The binder covered a surface of Holliday junction resolvase made of an arginine-rich helix and the loop that follows it. The starting design was a 66-residue minibinder that laid two helices against this patch.

Target sequence: MSGNKSRRKGHDYERAIRKEFRNYGWKFCETSRYASKMIDNAKIDLVGTDPFAIQCKSTTNNPSYHKILDQMKPNKPMYKLIYHKRQGGREYVIMEKNDWLEILEMLTENNIIKPY

Starting binder: MTEKEEFEERLQEYLSYIYDNAQKVLMALAKEGIISIEEANELLSDVSDQLDDLEDSIMDAYDEKQ

Predicted structure:
Amino acid sequence: MSGNKSRRKGHDYERAIRKEFRNYGWKFCETSRYASKMIDNAKIDLVGTDPFAIQCKSTTNNPSYHKILDQMKPNKPMYKLIYHKRQGGREYVIMEKNDWLEILEMLTENNIIKPY
Amino acid sequence: MTEKEEFEERLQEYLSYIYDNAQKVLMALAKEGIISIEEANELLSDVSDQLDDLEDSIMDAYDEKQ
């Protein structure tokens, strides 16, 4: 396994997602590894991203999204998101369908998105 | 759990000690008004990033000896 390069890519990706969240207004977003042992042990890679619980994956293959989402153990109700970067640079966000439907309901109820 | 995974966990515990003490220093300086809370958090974020890099360097050294 190319553990050294993969480890560095994992750290780099976590910090890239941290930067994006900070840019969107989550000013106290931080990687969890040192900032919160509790959150890191819950398999959540960022702190300060409420209402989202984030795990970052930079991999060459498709991870088992079901396994990853099941392993994430936030201590309060949160939308669990996998931020997945594939080799080659394409990136995806994966979440439970029902969580997405809840967000979609909020967007339509608040006239942010109009279904017509 | 592999021997490497056990070492990595132990290493992170060692590095967490450094982080915890840096946090204590930075928060004390913020309480004294030497720096703002925002500045303390930015500096602590830098510490976290530097500890990631240190972990990477130590794991490189570990892997090279295997």

The binder's second helix presented a row of aspartates to target R7, R8, R15 and R18, while its first helix rested on target R33, Y34 and A35. Nothing was measured in a lab, and every structure and effect described here was computed. Each mutant was compared with the parent sequence, the best design up to that point. Below, names such as Y34 refer to the target unless marked as the binder's.

## Mutant 1: position 63

Changing D to R at position 63, near the end of the second helix, decreased predicted affinity. The aspartate had hydrogen-bonded to N4, whereas the arginine only lay against it. Losing that bond and adding positive charge near a basic helix may have outweighed the new hydrogen bonds from binder Q12 to R33 and D40.

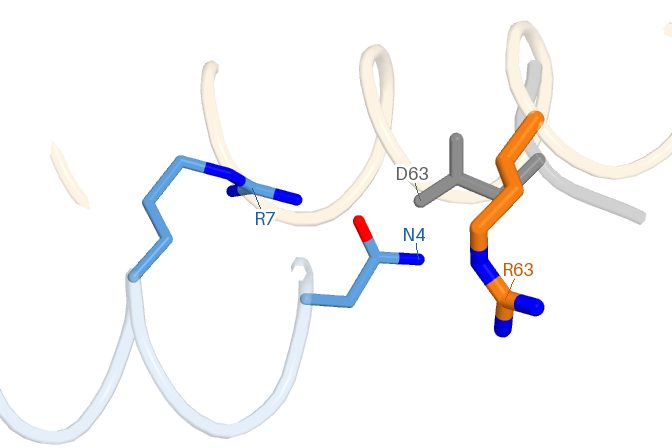
D to R at position 63 beside target N4 and R7, with the old side chain in gray, the new one in orange and target residues in blue. Throughout, dashed lines are the polar contacts of just the one model drawn; the description keeps to bonds found in a majority of the models.

## Mutant 2: position 56

With D to E at position 56, the binder was expected to be much weaker. The aspartate had formed salt bridges with R7 and R8 and a hydrogen bond with H11. Glutamate kept the charge and added just one carbon, yet the mutant could not be placed reliably on the target, leaving no contacts to explain the drop.

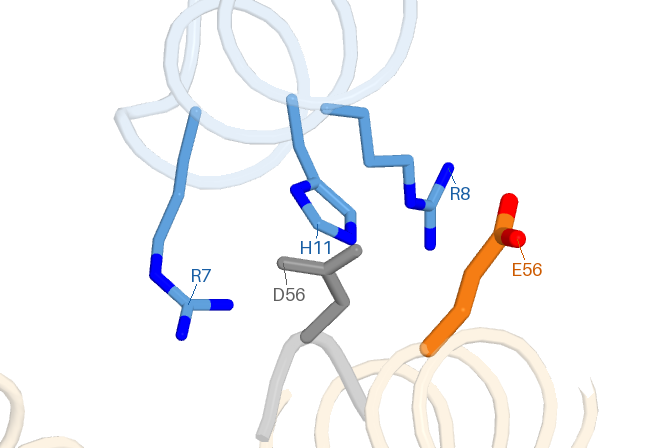
D to E at position 56, with target R7, R8 and H11.

## Mutant 3: positions 19, 45 and 59

This mutant combined Y to D at position 19, S to T at position 45 and M to Y at position 59, and it scored far below the parent sequence. The tyrosine had covered Y34 and A35, the serine had hydrogen-bonded to R18, R22 and E30, and the methionine had leaned on R7. No dependable binding geometry emerged. Replacing a ring with a small acid plausibly cost packing, but any of the changes could have been responsible.

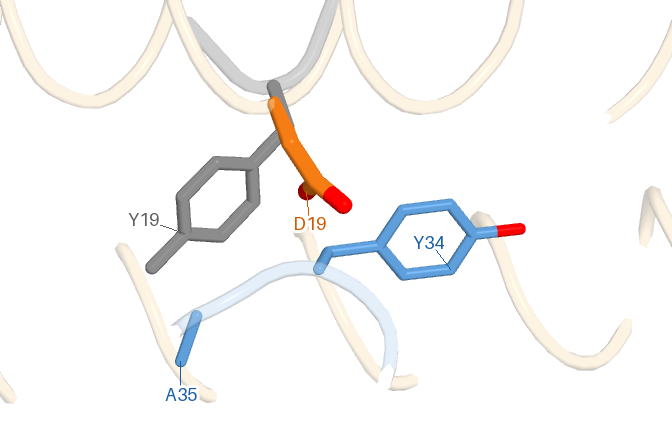
Y to D at position 19, laid onto the parent sequence's pose, with target Y34 and A35.

## Mutant 4: positions 16, 51 and 59

S to L at position 16, L to F at position 51 and M to Q at position 59 made binding far less likely, by the model. The serine had grazed Y34, the leucine had packed against it, and the methionine had met R7. Two larger side chains might have crowded Y34, although the mutant's placement was too uncertain to tell.

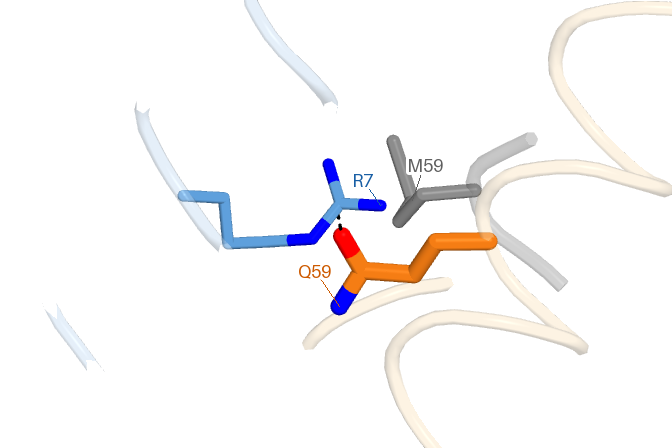
M to Q at position 59, with target R7.

## Mutant 5: positions 12 and 52

Predicted affinity increased with Q to V at position 12 and D to Y at position 52. The valine kept the glutamine's contact with R33 and added Y34. At position 52, salt bridges to R15 and R33 gave way to a ring that packed against H11, R15, T31, R33 and Y34, with hydrogen bonds to E14, T31 and Y34.

Tyrosine offers a broad face for arginines and other rings, plus a polar tip, which may have suited this junction of helix and loop better than charge alone. The two contributions could not be separated, and both changes entered the parent sequence.

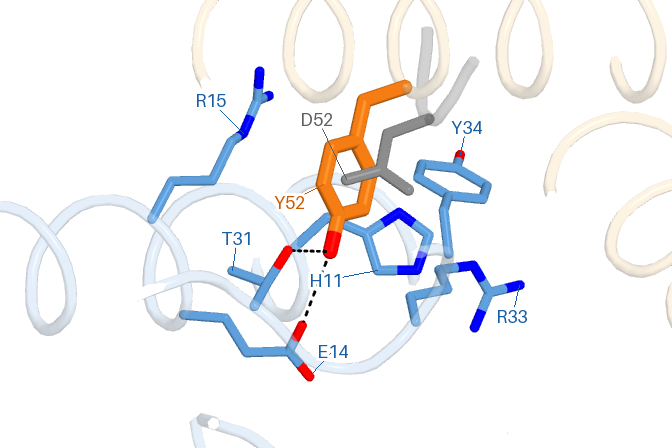
D to Y at position 52, with target H11, E14, R15, T31, R33 and Y34.

## Mutant 6: position 41

N to S at position 41, early in the second helix, gave a binder expected to be stronger. The asparagine had simply rested on F28. Serine kept that contact and added hydrogen bonds to R22 and the backbone of K27, perhaps because its short side chain let the helix sit closer. Although binder Y52 lost its bond to E14, this change was carried forward.

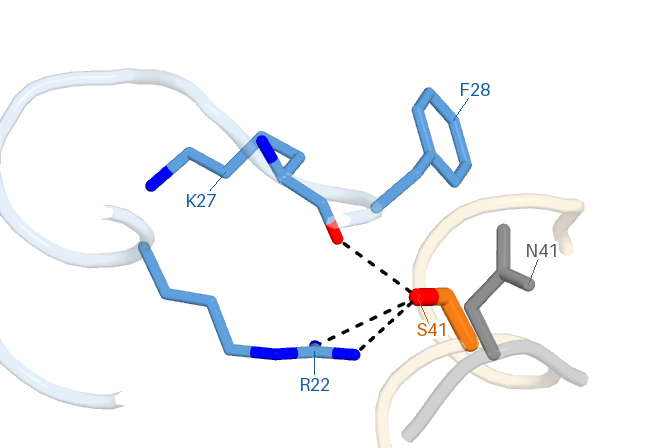
N to S at position 41, with target R22, K27 and F28.

## Mutant 7: positions 48, 56 and 63

The combination of S to V at position 48, D to Y at position 56 and D to R at position 63 scored above the parent sequence. Valine traded a hydrogen bond to E30 for packing against E30 and Y34, while binder S45 regained its own bond to E30. Tyrosine gave up the salt bridge to R8 but still lay along it, and hydrogen-bonded to H11. Arginine kept a bond to N4, though its charge sat near R8.

All three were kept. Since the arginine alone had lowered the prediction earlier, the gain more plausibly came from position 48 or 56.

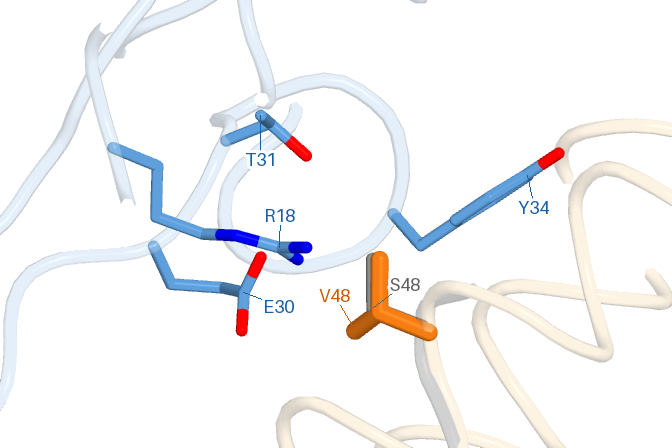
S to V at position 48, with target R18, E30, T31 and Y34.

## Mutant 8: positions 4, 48 and 56

K to E at position 4, V to Q at position 48 and Y to D at position 56 sharply decreased predicted affinity. Position 4 went from brushing N4 to having no consistent partner. Glutamine formed hydrogen bonds with R18 and T31 but left Y34, and aspartate restored salt bridges to R7 and R8 but lost the bond to H11. The new polar contacts apparently did not compensate for removing the valine and the ring.

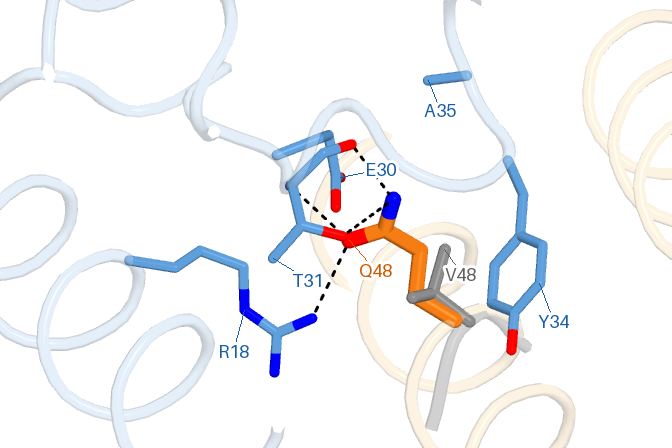
V to Q at position 48, with target R18, E30, T31, Y34 and A35.

## Mutant 9: positions 41, 52 and 63

A much weaker binder was expected from S to M at position 41, Y to T at position 52 and R to Q at position 63. Methionine kept F28 but none of the serine's hydrogen bonds. Threonine scarcely reached H11, R15 and Y34, where tyrosine had packed broadly. Glutamine still bonded to N4, so the first two changes were the likelier causes.

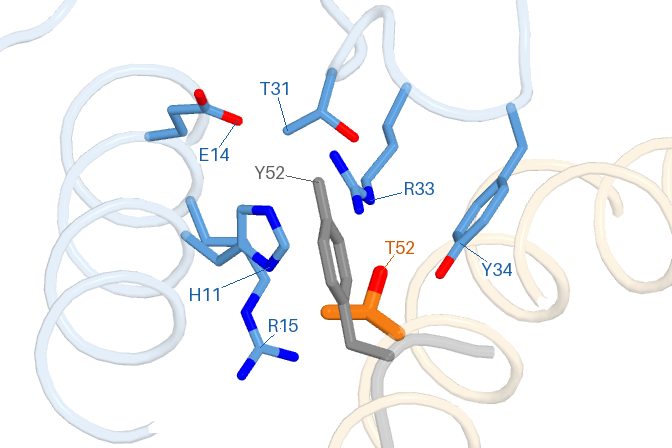
Y to T at position 52, with target H11, E14, R15, T31, R33 and Y34.

## Mutant 10: positions 8 and 19

With E to Y at position 8 and Y to E at position 19, both in the first helix, the mutant scored well below the parent sequence. Position 8 exchanged its salt bridge to R7 for packing there and a hydrogen bond to R33. Position 19 kept Y34 but lost A35, and binder S16 and V48 also lost contacts with Y34. Either change could have loosened the hold on the loop.

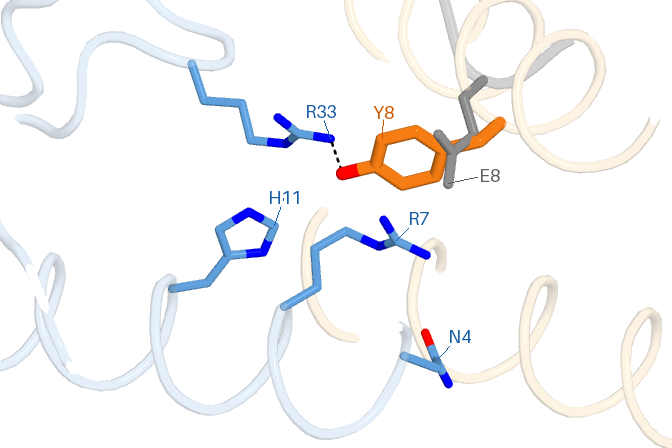
E to Y at position 8, with target N4, R7, H11 and R33.

## Mutant 11: positions 44, 49 and 56

By the model, binding became far less likely after L to Y at position 44, D to Q at position 49 and Y to Q at position 56. The leucine had only skimmed E30, but the aspartate had paired with R15 and R18, and the tyrosine had engaged R8 and H11. A neutral amide can replace neither a charge nor a ring. With no trustworthy pose, however, the cause remained open.

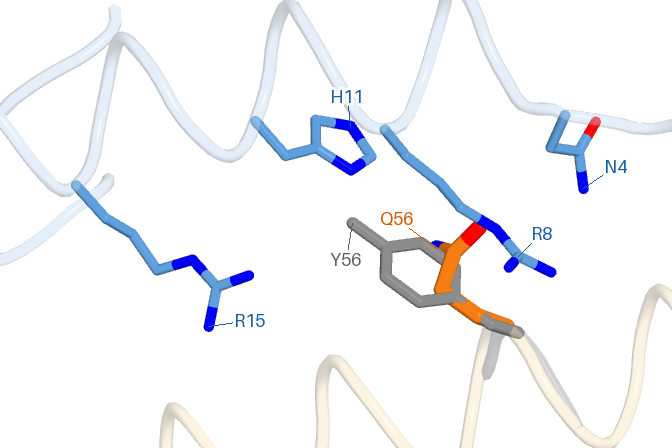
Y to Q at position 56, laid onto the parent sequence's pose, with target N4, R8, H11 and R15.

## Mutant 12: position 55

Predicted affinity decreased steeply with E to S at position 55. The glutamate had reached from the second helix to form a salt bridge with R33 and a hydrogen bond with Y34. Serine, short and uncharged, made neither, and binder V48 also came away from Y34. This suggested that the glutamate helped hold the loop against the binder.

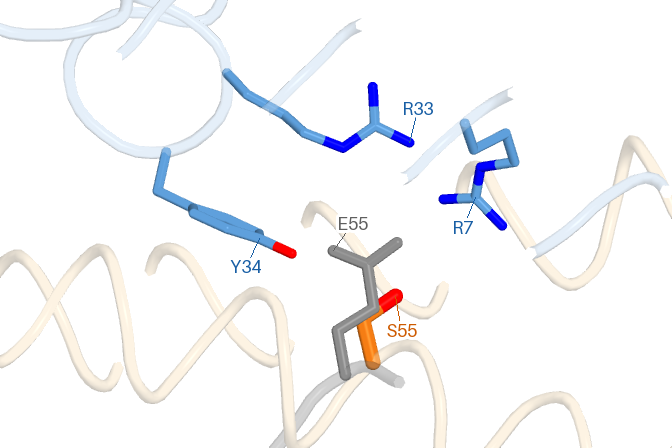
E to S at position 55, with target R7, R33 and Y34.

## Mutant 13: position 48

V to N at position 48 scored below the parent sequence. Asparagine gained hydrogen bonds to E30 and T31 but gave up the valine's packing against Y34, and binder S41 lost its bonds to R22. Serine, glutamine and asparagine had all made hydrogen bonds here without packing on Y34, so nonpolar contact with that ring seemed the more valuable role.

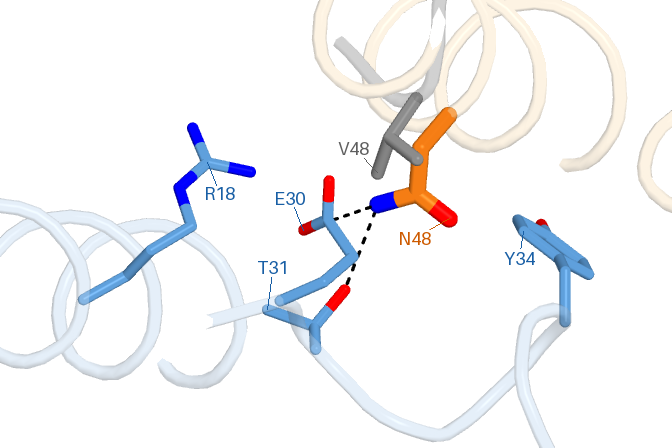
V to N at position 48, with target R18, E30, T31 and Y34.

## Mutant 14: position 55

Changing E to M at position 55 was expected to weaken binding greatly. Methionine made only glancing contact with H11, R33 and Y34, and binder S16 and V48 lost their hold on Y34. Unlike serine, it had ample length, so the shared deficit was probably the carboxylate that had engaged both R33 and Y34.

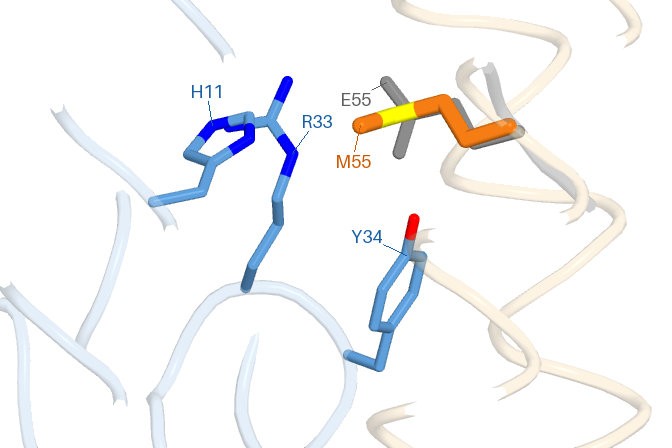
E to M at position 55, with target H11, R33 and Y34.

## Mutant 15: positions 37, 52 and 60

I to Y at position 37, Y to I at position 52 and D to S at position 60 brought a large decrease in predicted affinity. Position 37 nearly lost contact with F28, and position 60 swapped its salt bridge with R8 for a hydrogen bond to N4. Isoleucine at 52 still packed against H11, R15 and Y34 but missed R33 and T31. Hydrophobic bulk may not have been enough there, though the other changes clouded that reading.

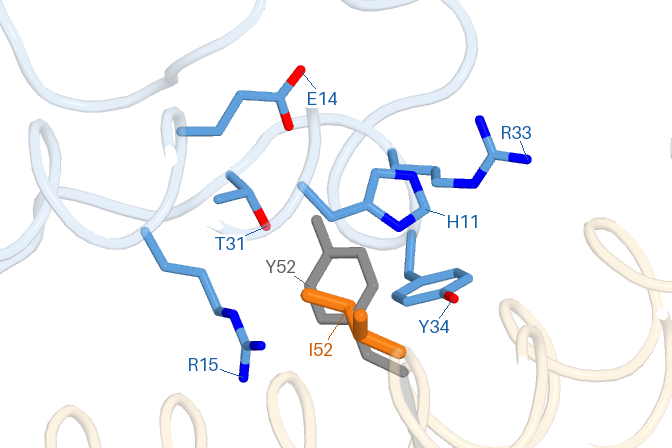
Y to I at position 52, with target H11, E14, R15, T31, R33 and Y34.

## Mutant 16: positions 8 and 49

The mutant with E to I at position 8 and D to G at position 49 was much less likely to bind, by the model. The acids' salt bridges to R7, R15 and R18 shrank to faint contacts at best, and a new bridge from binder E55 to R7 did not make up for them. Glycine also tends to destabilize helices, which may have added to the cost.

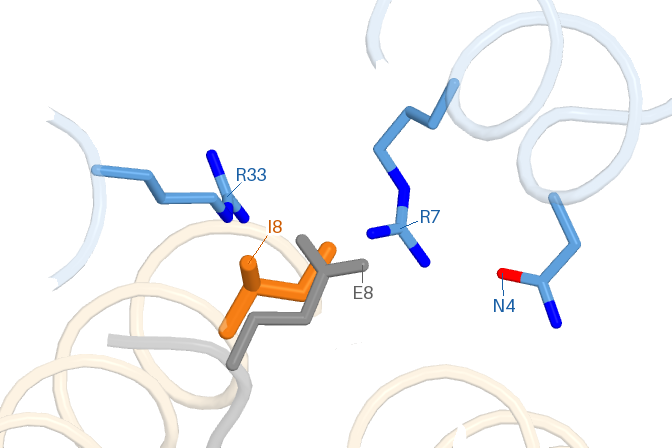
E to I at position 8, with target N4, R7 and R33.

## Mutant 17: position 63

R to E at position 63 left predicted affinity about the same. Glutamate kept the hydrogen bond to N4 and removed the positive charge near R8, without evident benefit. Charge at this edge apparently mattered little in this background, and the parent sequence kept its arginine.

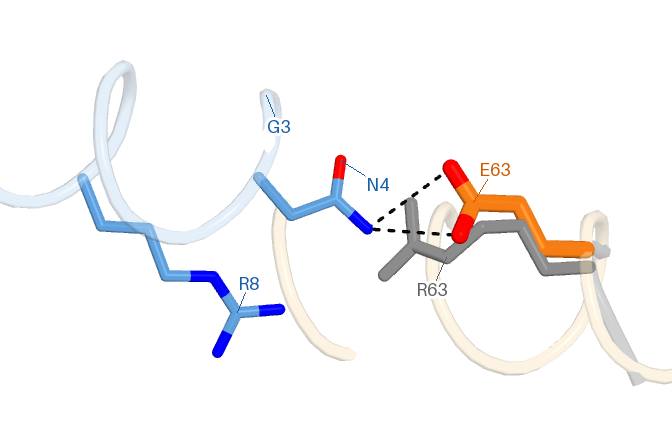
R to E at position 63, with target G3, N4 and R8.

## What the predictions favored

The best design was mutant 7, with binder V12, S41, V48, Y52, Y56 and R63 replacing the starting residues. It scored far above the start, and its interface was predicted with confidence.

Final binder: MTEKEEFEERLVEYLSYIYDNAQKVLMALAKEGIISIEEASELLSDVVDQLYDLEYSIMDAYREKQ

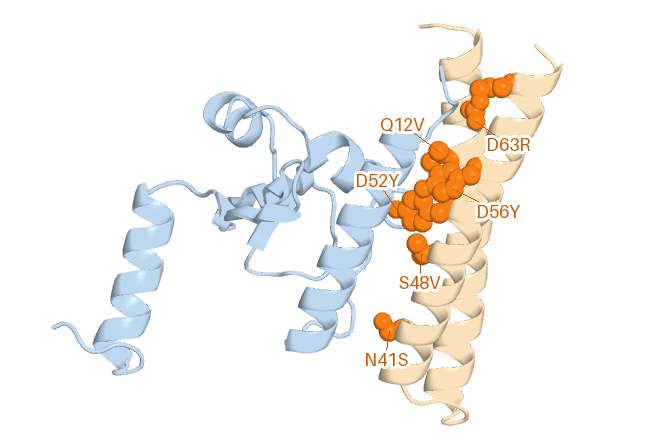
The whole final complex, with the target in pale blue, the binder in pale orange and the side chains that differ from the start as orange spheres.

The predictions favored a binder that surrounded target Y34, using binder V12, L15, S16, Y19, V48, L51 and Y52. Single changes gave the clearest preferences: a small hydrogen-bonding serine at 41, a nonpolar valine at 48 and a glutamate at 55 to engage R33 and Y34. Combined changes also pointed, less firmly, to tyrosines at 19, 52 and 56 and to acids at 8, 49 and 60 facing the target's arginines. Position 63 accepted either charge in the final background.

The predictions argued against removing the acid at 55, putting polar side chains at 48, or giving up the ring at 52. Even on this basic surface, they favored a mix of packing and well-placed acids over simply adding negative charge.